# Interface Mutations in a Nanobody against a RelE/ParE Family Toxin

The target was a type II toxin-antitoxin system RelE/ParE family toxin from Alphaproteobacteria, and the binder was a nanobody. Residues are numbered sequentially along each chain shown.

Target sequence: MSHRLTAPAERDILDILRMTRTRFGTAQLRTYATLIEKAMQMVAEAPDRPGMLPRPELGPDVRLFHLELAAGRRGAAAHCLYYTTGLLPDGTIGTIILRVLHEGMEPRRKVARSLTGLS

Starting nanobody sequence: QVQLVESGGGLVQPGGSLRLSCAASGFTFSNLYMNWYRQVPGQGLEWVTSISTSGKTYYADSVKGRFTVSRDNPKSTVSLQMNSLKPEDTGVYYCMAKPSYGPHKLHWGQGTQVTVSS

Predicted complex (target, then binder):
């Protein structure tokens, strides 16, 4: 199953990686970029995978997956993927990455704004 | 202050049983998705089972039919009954709490050792 990012999700990733480089250097930037990509592939391949959290109050079929579970090491990540199922540009059904947010951020308005942009 | 404490690990022969328990404090327990993970030395964390806030249960294929997860919200505990244990079940078992609301930091216990050996 393939996936796409919303414009807000792309911005989220760029901001995260920019901050990671500034605070921790290029080696950590590469590591975290690889982790984010791995996590997106994991939820695209199995949207109902172990460790996901259903978040229907955020929108239809909205799910959360914590990047720590993609890392496979406790404490290795602090961000969550928010994703849903929808039409991809090629007309197939796939995974839409709505936002990538720090675990402490309030998701309701951010996820709602990303969902509104899908139409 | 939030805390998860696992107990009930030990050494058991193949085919035996163990019951793990995880006591939670500092949480509104009924709002937590509770999970068991295990780790074999040299490998990453492996998901074992989950129990939702409403009590729905989920199991890895490798443990279905042998393991049963349950929760006791008044006592703020989650339990894992492990039957028909195999050497492949050996590892450190971690309880993990995933808050359904608010900050989504994952909370882990310190782990309890399960060893299945002749």
């Amino acid at each position: 199953m393939s996936h796409r990012l919303t414009a807000p999700a792309e911005r989220d990733i760029l901001d995260i990686l920019r901050m990671t480089r500034t605070r921790f250097g290029t080696a950590q930037l590469r590591t975290y970029a690889t982790l984010i990509e791995k996590a997106m592939q994991m939820v695209a391949e199995a949207p109902d995978r172990p460790g996901m959290l259903p978040r229907p109050e955020l929108g239809p079929d909205v799910r959360l997956f914590h990047l720590e579970l993609a890392a496979g090491r406790r404490g290795a990540a602090a961000h969550c993927l928010y994703y849903t199922t929808g039409l991809l540009p090629d007309g197939t059904i796939g995974t839409i990455i709505l936002r990538v947010l720090h675990e402490g951020m309030e998701p309701r308005r951010k996820v709602a704004r990303s969902l509104t942009g899908l139409s | 202050q939030v805390q998860l404490v696992e107990s009930g690990g030990g050494l058991v022969q193949p085919g035996g049983s163990l019951r793990l328990s995880c006591a939670a404090s500092g949480f509104t327990f009924s709002n937590l998705y509770m999970n068991w993970y295990r780790q074999v030395p040299g490998q990453g964390l492996e998901w074992v089972t989950s129990i939702s806030t409403s009590g729905k249960t989920y199991y890895a294929d490798s443990v279905k039919g042998r393991f049963t997860v349950s929760r006791d919200n008044p006592k703020s505990t989650v339990s894992l009954q492990m039957n028909s244990l195999k050497p492949e079940d050996t590892g450190v078992y971690y309880c993990m709490a995933k808050p359904s609301y608010g900050p989504h930091k994952l909370h882990w216990g310190q782990g309890t050792q399960v060893t299945v050996s002749s």

All structures and all effects of mutation described here were computed from models of the interface; none was measured by experiment.

## 1. Serine 100 to glycine with leucine 106 to methionine

Our calculations indicated that combining serine 100 to glycine with leucine 106 to methionine, both in CDR3, strongly disfavored complex formation with the target. In the starting design, Ser100 only grazed target Leu53 and Arg55, whereas Leu106 lay against target His66, Glu68 and Leu69. The variant gave no reliable placement, so its new contacts could not be read. Methionine is also nonpolar, so a change in polarity does not explain the loss, and the two mutations were not separated. The starting design remained the working design.

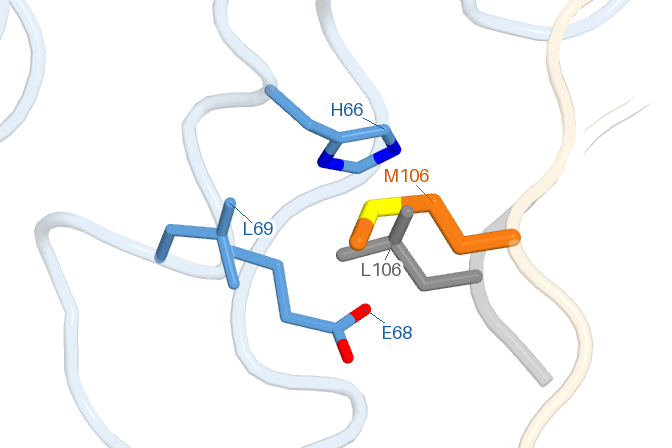
Close-up of leucine 106 to methionine, with the old side chain gray, the new one orange and target residues His66, Glu68 and Leu69 blue. The close-ups each come from a single predicted structure, whose polar contacts are dashed; the text counts only contacts that most of the models share.

## 2. Lysine 98 to tyrosine

With lysine 98 to tyrosine adopted in CDR3, the target was predicted to be held more tightly. Lys98 had hydrogen-bonded to the backbone of target Gly51 and Met52 and rested on Leu53. Tyr98 kept the bond to the Gly51 backbone and covered Gly51, Leu53 and Leu69. Nearby, Tyr33 gained a hydrogen bond to the Gly51 backbone and Tyr58 came against target Pro50, while Tyr94 lost its hydrogen bond to target Arg74. Tyrosine probably suited this site because it combines an aromatic ring for the leucines with a hydroxyl for hydrogen bonding. The mutation was carried forward into the working design.

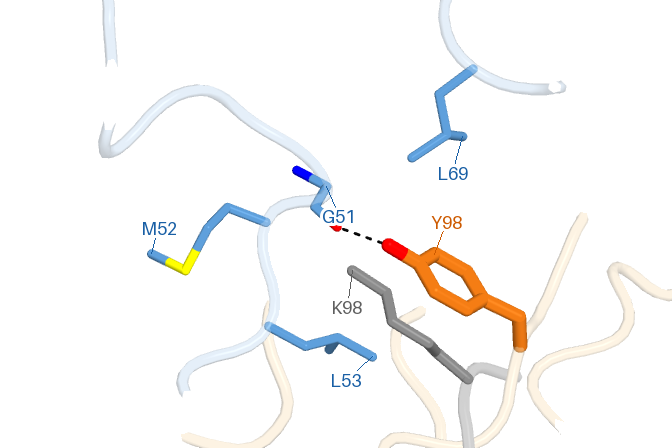
Close-up of lysine 98 to tyrosine, with target residues Gly51, Met52, Leu53 and Leu69.

## 3. Tyrosine 58 to threonine with tyrosine 98 to tryptophan

The model suggested that tyrosine 58 to threonine in CDR2, together with tyrosine 98 to tryptophan in CDR3, left affinity for the target lower than before. Thr58 lost the contact that Tyr58 had made with target Pro50. Trp98 spread over more of the target, touching Gly51, Met52, Leu53, Leu64, Phe65 and His66, but gave up the hydrogen bond to the Gly51 backbone and the packing on Leu69. Tyr33 also drew away from Gly51. The larger ring may not have repaid the lost polar contact, although the threonine could have contributed. Neither mutation was retained.

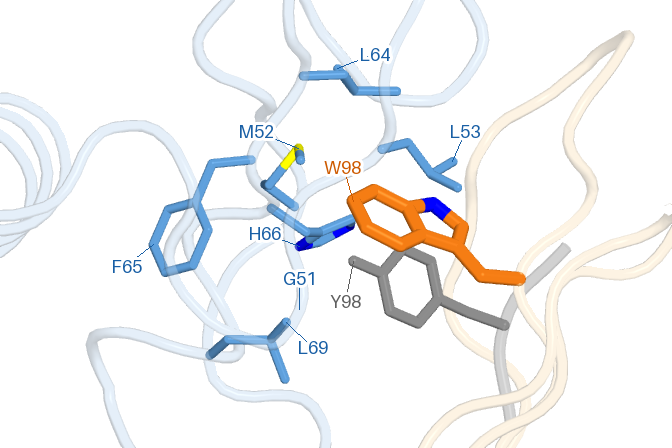
Close-up of tyrosine 98 to tryptophan, with target residues including Gly51, Leu53, Leu64, His66 and Leu69.

## 4. Histidine 104 to glutamate

Our calculations indicated that histidine 104 to glutamate, in CDR3, disfavored complex formation with the target. His104 had hydrogen-bonded to target Arg55, packed on Leu64 and Cys80, and shared a backbone-to-backbone hydrogen bond with Glu103. Glu104 preserved the packing and the backbone pairing, and formed a salt bridge with Arg55. Elsewhere, Tyr33 lost its contacts with target Gly51, while Tyr94 regained a hydrogen bond to Arg74. The salt bridge alone would have suggested a gain; one possible cost was placing a negative charge near target Glu103. Histidine stayed in the working design.

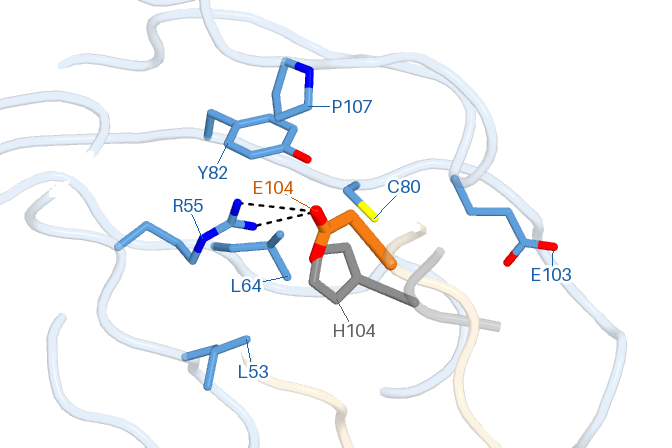
Close-up of histidine 104 to glutamate, with target residues including Arg55, Leu64, Cys80 and Glu103.

## 5. Proline 103 to phenylalanine with lysine 105 to leucine

With proline 103 to phenylalanine and lysine 105 to leucine adopted together in CDR3, the target was predicted to be held much more weakly. Pro103 had made only marginal contact with target Glu103 and Gly104, and Lys105 had lain against Glu103. The model could not place the variant dependably, leaving no new contacts to compare. Phenylalanine is much bulkier than proline and may have been hard to fit in this loop, but the pair does not show which mutation was responsible. The working design was unchanged.

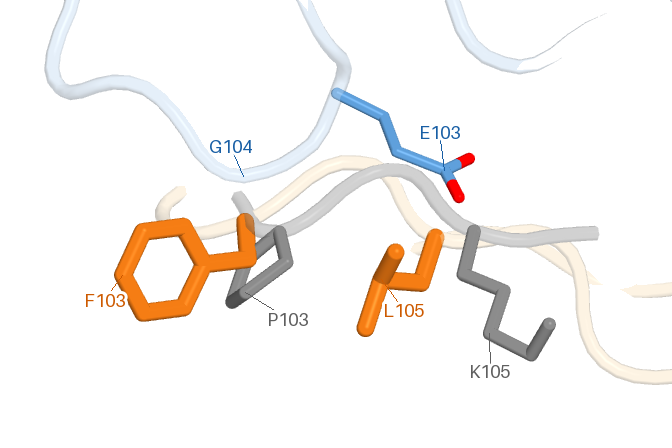
Close-up of proline 103 to phenylalanine and lysine 105 to leucine, with target residues Glu103 and Gly104.

## 6. Asparagine 31 to serine

The model suggested that asparagine 31 to serine, in CDR1, left affinity for the target lower than before. Neither Asn31 nor Ser31 had a lasting contact with the target, and no contact elsewhere was seen to change. Both side chains are polar and uncharged, serine being the smaller. The contacts therefore offered no explanation for the predicted loss. Asparagine was kept.

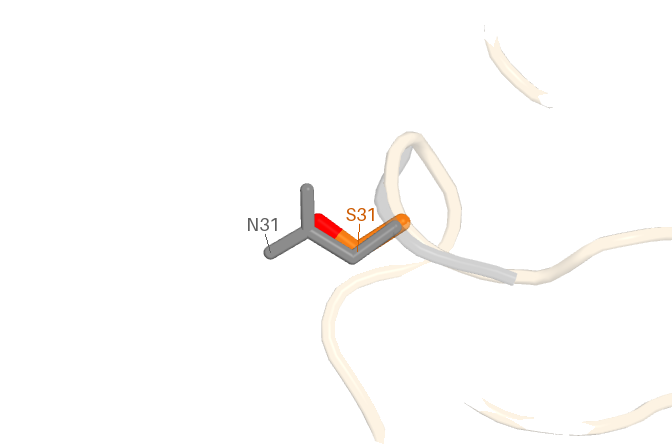
Close-up of asparagine 31 to serine, with no target residue close enough to be drawn.

## 7. Tyrosine 58 to glutamine with leucine 106 to phenylalanine

Our calculations indicated that tyrosine 58 to glutamine in CDR2, combined with leucine 106 to phenylalanine in CDR3, strongly disfavored complex formation with the target. In the working design, Tyr58 packed on target Pro50, and Leu106 on His66 and Glu68. No trustworthy pose emerged for the variant. Glutamine lacks the aromatic ring that had faced the proline, and phenylalanine is larger than leucine, so either change could have disturbed the fit. Their separate effects remained unknown, and both were set aside.

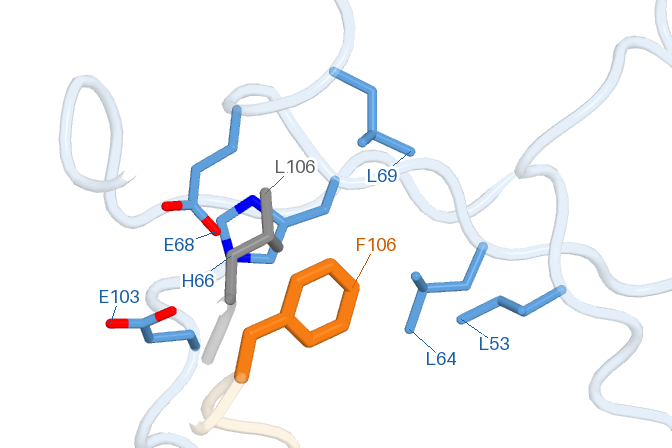
Close-up of leucine 106 to phenylalanine, with target residues including Leu64, His66, Glu68 and Leu69.

## 8. Tyrosine 98 to tryptophan with histidine 104 to tyrosine

With tyrosine 98 to tryptophan and histidine 104 to tyrosine adopted together in CDR3, the target was predicted to be held much more weakly. Tyr98 had hydrogen-bonded to the Gly51 backbone and packed on target Gly51, Leu53 and Leu69. His104 had bonded to Arg55 and sat against Leu64 and Cys80. The variant's position on the target was too uncertain to show what replaced these contacts. Both new side chains are larger than the old ones, so crowding was a plausible cause. The working design kept Tyr98 and His104.

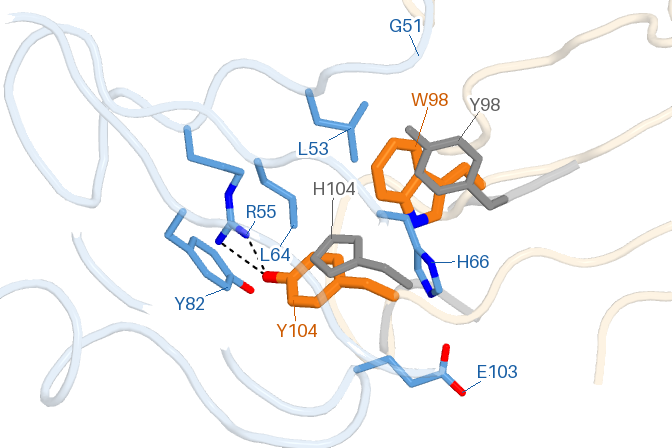
Close-up of tyrosine 98 to tryptophan and histidine 104 to tyrosine, with target residues including Gly51, Leu53, Arg55, Leu64 and Glu103.

## 9. Proline 99 to valine with lysine 105 to leucine

The model suggested that proline 99 to valine and lysine 105 to leucine, both in CDR3, together left affinity for the target higher than before. Position 99 brushed target Leu53 before and after. Leu105 still packed on target Glu103, as Lys105 had, and its backbone now hydrogen-bonded to that residue. Tyr37 regained packing on Leu69, and Leu45 on Gly72, while Tyr33 moved from Gly51 to Pro54 and Tyr58 left Pro50. Leucine carries no charge that must stay hydrated, which may have eased close packing. The credit belongs to the pair, and both mutations entered the working design.

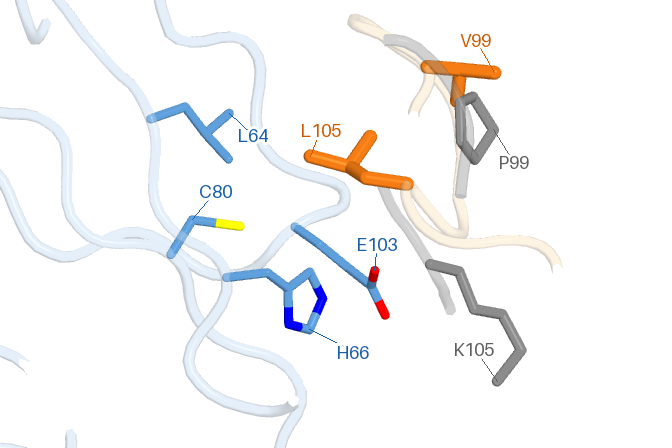
Close-up of proline 99 to valine and lysine 105 to leucine, with target residues Leu64, His66, Cys80 and Glu103.

## 10. Glycine 102 to proline

Our calculations indicated that glycine 102 to proline, in CDR3, strongly disfavored complex formation with the target. Gly102 had only skimmed target Glu103 and Gly104, so little direct contact was at stake. With proline there, the modelled complex lost its well-defined arrangement. Glycine is the most flexible residue and proline the most rigid, so the loop may no longer have been able to take the shape it needed. Glycine was retained.

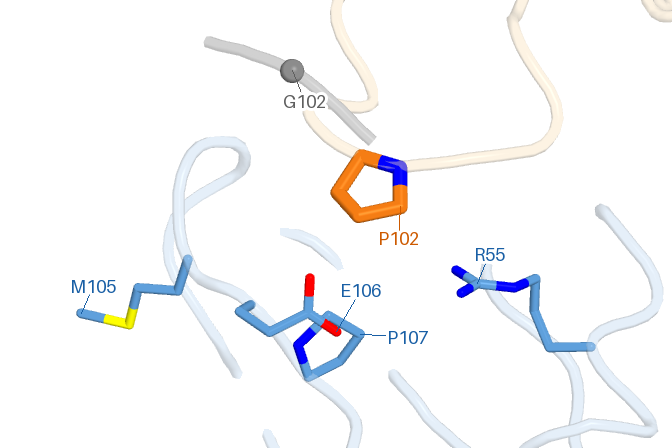
Close-up of glycine 102 to proline, with target residues Arg55, Met105, Glu106 and Pro107.

## 11. Asparagine 31 to serine, in the updated working design

With asparagine 31 to serine adopted in CDR1, now alongside Tyr98, Val99 and Leu105, the target was predicted to be held about equally tightly. As in the earlier background, neither side chain made a lasting contact with the target, and the other contacts were unchanged. A neutral result agrees with a position that does not touch the target, although it leaves the earlier predicted loss unexplained. The working design kept asparagine.

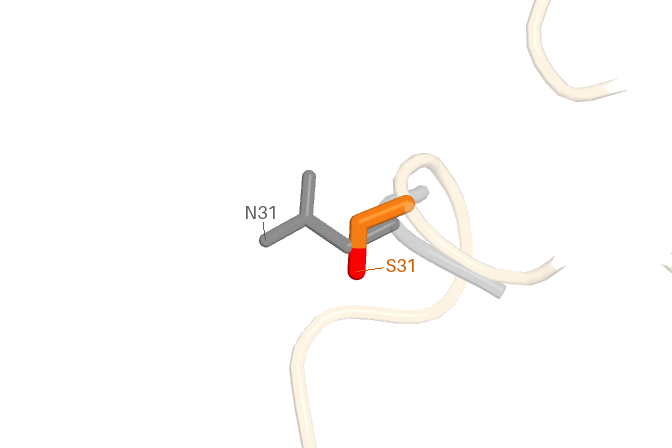
Close-up of asparagine 31 to serine in the updated design, with no target residue close enough to be drawn.

## 12. Glycine 102 to asparagine

The model suggested that glycine 102 to asparagine, in CDR3, left affinity for the target far lower than before. Asn102 itself made only a glancing contact with target Gly104. The larger differences lay nearby: Tyr98 no longer packed on Gly51 or Leu69, and the backbone of Ser100 lost its hydrogen bond to Arg55. Leu105 gained packing on His66. Any side chain at position 102 may have forced the loop to shift, drawing its neighbors out of place. The mutation was not adopted.

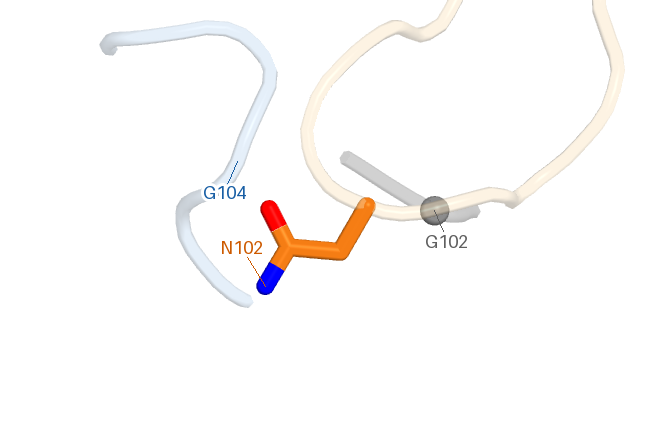
Close-up of glycine 102 to asparagine, with target residue Gly104.

## 13. Glycine 102 to proline with proline 103 to phenylalanine

Our calculations indicated that glycine 102 to proline and proline 103 to phenylalanine, adjacent in CDR3, together strongly disfavored complex formation with the target. Pro102 barely reached target Glu106, while Phe103 packed on Gly104. His104 gained a hydrogen bond to Arg55 and packing on Arg55 and Leu64. Against this, Tyr98 left Leu69, and Ser100 lost both its packing on Arg55 and its backbone hydrogen bond there. The rigid proline may again have displaced the loop, though the pair does not isolate it. The working design stood.

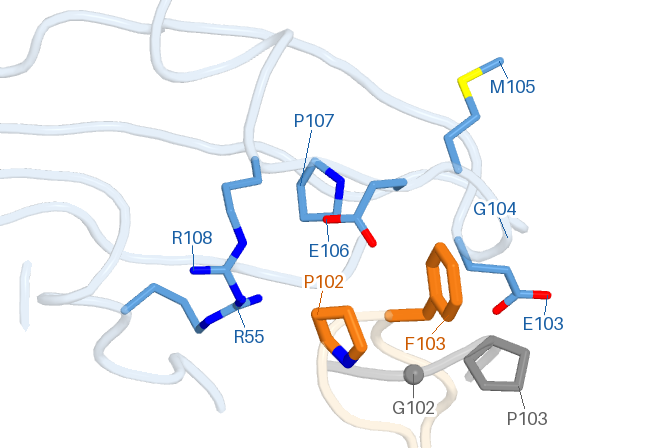
Close-up of glycine 102 to proline and proline 103 to phenylalanine, the old binder laid onto the new pose, with target residues including Arg55, Glu103, Gly104 and Glu106.

## 14. Asparagine 31 to serine with glycine 102 to proline

With asparagine 31 to serine in CDR1 and glycine 102 to proline in CDR3, the target was predicted to be held much more weakly. Position 31 stayed clear of the target, and Pro102 skimmed Glu103 and Gly104 much as glycine had. The recorded loss was at Tyr101, which gave up its hydrogen bond to target Arg55 and its packing on Pro107. This would fit a loop stiffened by proline, but the serine was present too. Neither mutation was carried forward.

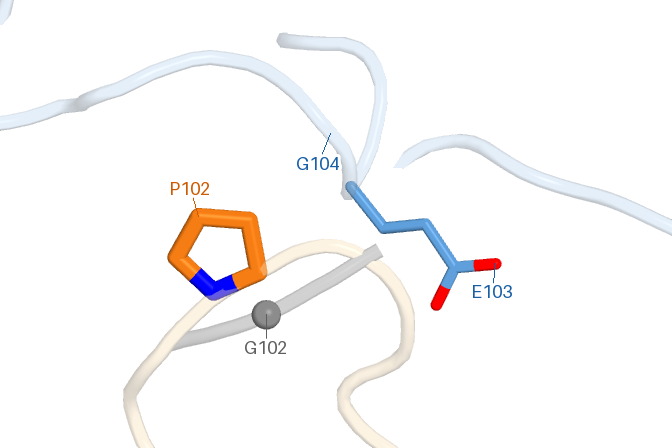
Close-up of glycine 102 to proline, with target residues Glu103 and Gly104.

## 15. Tyrosine 101 to aspartate with proline 103 to phenylalanine

The model suggested that tyrosine 101 to aspartate and proline 103 to phenylalanine, both in CDR3, together left affinity for the target about where it was. Tyr101 had hydrogen-bonded to target Arg55 and packed on Arg55 and Pro107; Asp101 had no lasting contact. Phe103 made light contact with His102, Glu103 and Gly104. Tyr98 and Ser100 also lost contacts, while Tyr94 gained a hydrogen bond to Arg74 and Leu105 packed on Leu64. These gains may have offset the losses. With no clear advantage, the variant did not replace the working design.

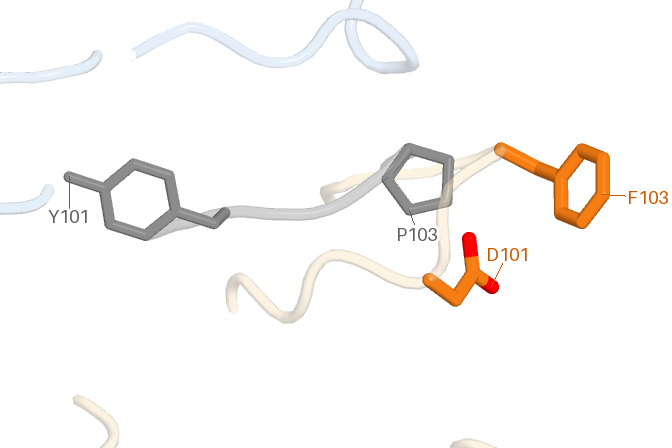
Close-up of tyrosine 101 to aspartate and proline 103 to phenylalanine, the old binder laid onto the new pose, with no target residue close enough to be drawn.

## 16. Tyrosine 101 to phenylalanine with glycine 102 to leucine

Our calculations indicated that tyrosine 101 to phenylalanine and glycine 102 to leucine, neighbors in CDR3, together strongly disfavored complex formation with the target. Phenylalanine lacks the hydroxyl with which Tyr101 could hydrogen-bond to target Arg55, and leucine puts a bulky side chain where glycine had none. The model found no dependable pose, so the fate of the contacts with Arg55 and Pro107 was unclear. The larger residue at position 102 may have been the greater burden, but this variant cannot prove it. Both original residues stayed.

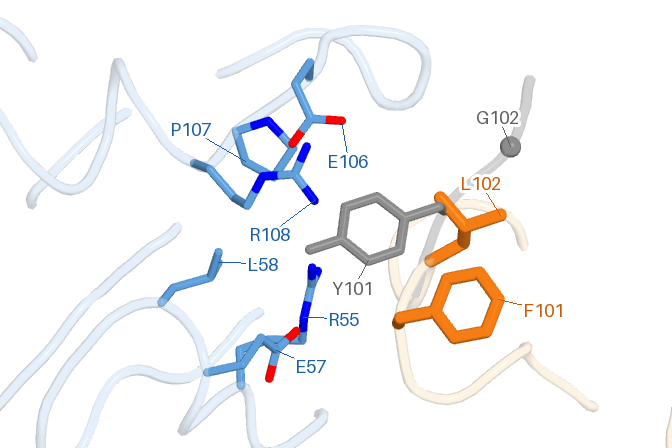
Close-up of tyrosine 101 to phenylalanine and glycine 102 to leucine, the variant laid onto the earlier design's pose, with target residues including Arg55, Glu106 and Pro107.

## 17. Valine 99 to leucine with glycine 102 to tyrosine

With valine 99 to leucine and glycine 102 to tyrosine adopted together in CDR3, the target was predicted to be held much more weakly. Val99 had touched target Leu53 only lightly, and Gly102 had done the same with Glu103 and Gly104. The variant's pose was too poorly defined to reveal new contacts. Valine and leucine are both nonpolar, whereas tyrosine is far larger than glycine, so crowding at position 102 was the likelier difficulty, though not an isolated one. The working design was left as it was.

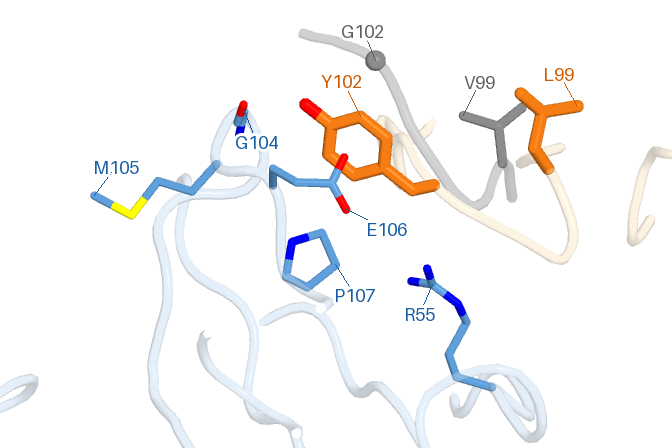
Close-up of valine 99 to leucine and glycine 102 to tyrosine, the variant laid onto the earlier design's pose, with target residues including Arg55, Gly104, Glu106 and Pro107.

## 18. Tyrosine 98 to serine with valine 99 to tyrosine

The model suggested that tyrosine 98 to serine and valine 99 to tyrosine, adjacent in CDR3, together left affinity for the target far lower than before. Tyr98 had hydrogen-bonded to the backbone of target Gly51 and His66 and packed on Gly51, Met52, Leu53, Leu64, His66 and Leu69. Ser98 merely grazed Leu53, and so did Tyr99. Serine is too small to cover the same surface, and an aromatic ring one position along did not take over the role. The mutations were not retained.

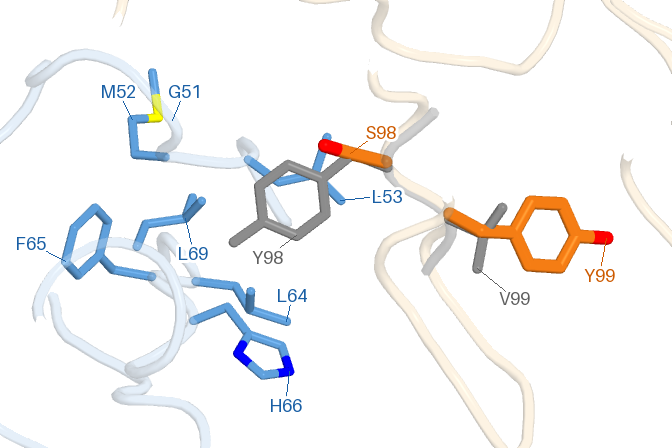
Close-up of tyrosine 98 to serine and valine 99 to tyrosine, with target residues including Gly51, Leu53, Leu64, His66 and Leu69.

## The final design

The best design overall carried lysine 98 to tyrosine, proline 99 to valine and lysine 105 to leucine. It was predicted to bind far better than the starting nanobody, with moderate confidence in the modelled interface.

Final nanobody sequence: QVQLVESGGGLVQPGGSLRLSCAASGFTFSNLYMNWYRQVPGQGLEWVTSISTSGKTYYADSVKGRFTVSRDNPKSTVSLQMNSLKPEDTGVYYCMAYVSYGPHLLHWGQGTQVTVSS

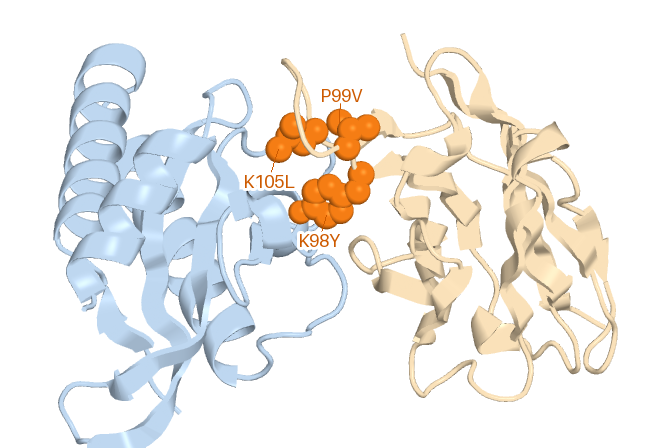
The whole final complex, with the target pale blue, the binder pale orange and the side chains that differ from the start shown as orange spheres.

## What this target wants from a binder

The predictions favored a binder whose CDR3 covers the nonpolar surface around target Leu53, Leu64 and Leu69 while also meeting nearby polar groups. Position 98 was central. It favored tyrosine, which offers both a ring and a hydroxyl; lysine was predicted to be weaker, and tryptophan and serine fared worse in combination with other mutations.

Position 102 favored glycine. Proline and asparagine were each strongly disfavored alone, and leucine and tyrosine did no better in pairs, so side chains there are best avoided. Leucine suited position 106, against His66, Glu68 and Leu69, although methionine and phenylalanine were tested only alongside other changes. Histidine was preferred to glutamate at position 104, despite the salt bridge glutamate made with Arg55.

Other lessons are less certain. Leucine at 105 helped only together with valine at 99, and failed beside phenylalanine at 103. That phenylalanine was itself neutral when paired with aspartate at 101, so neither position 101 nor position 103 has a settled rule. Asparagine 31 touched nothing, and its change to serine gave inconsistent predictions.

Around this loop, Tyr33 on Leu53 and Pro54, Trp47 on Pro50, and Tyr37, Leu45, Tyr94 and Trp108 near Leu69, Gly72 and Arg74 completed the modelled interface. They were never varied, so keeping them is a cautious choice, not a tested one.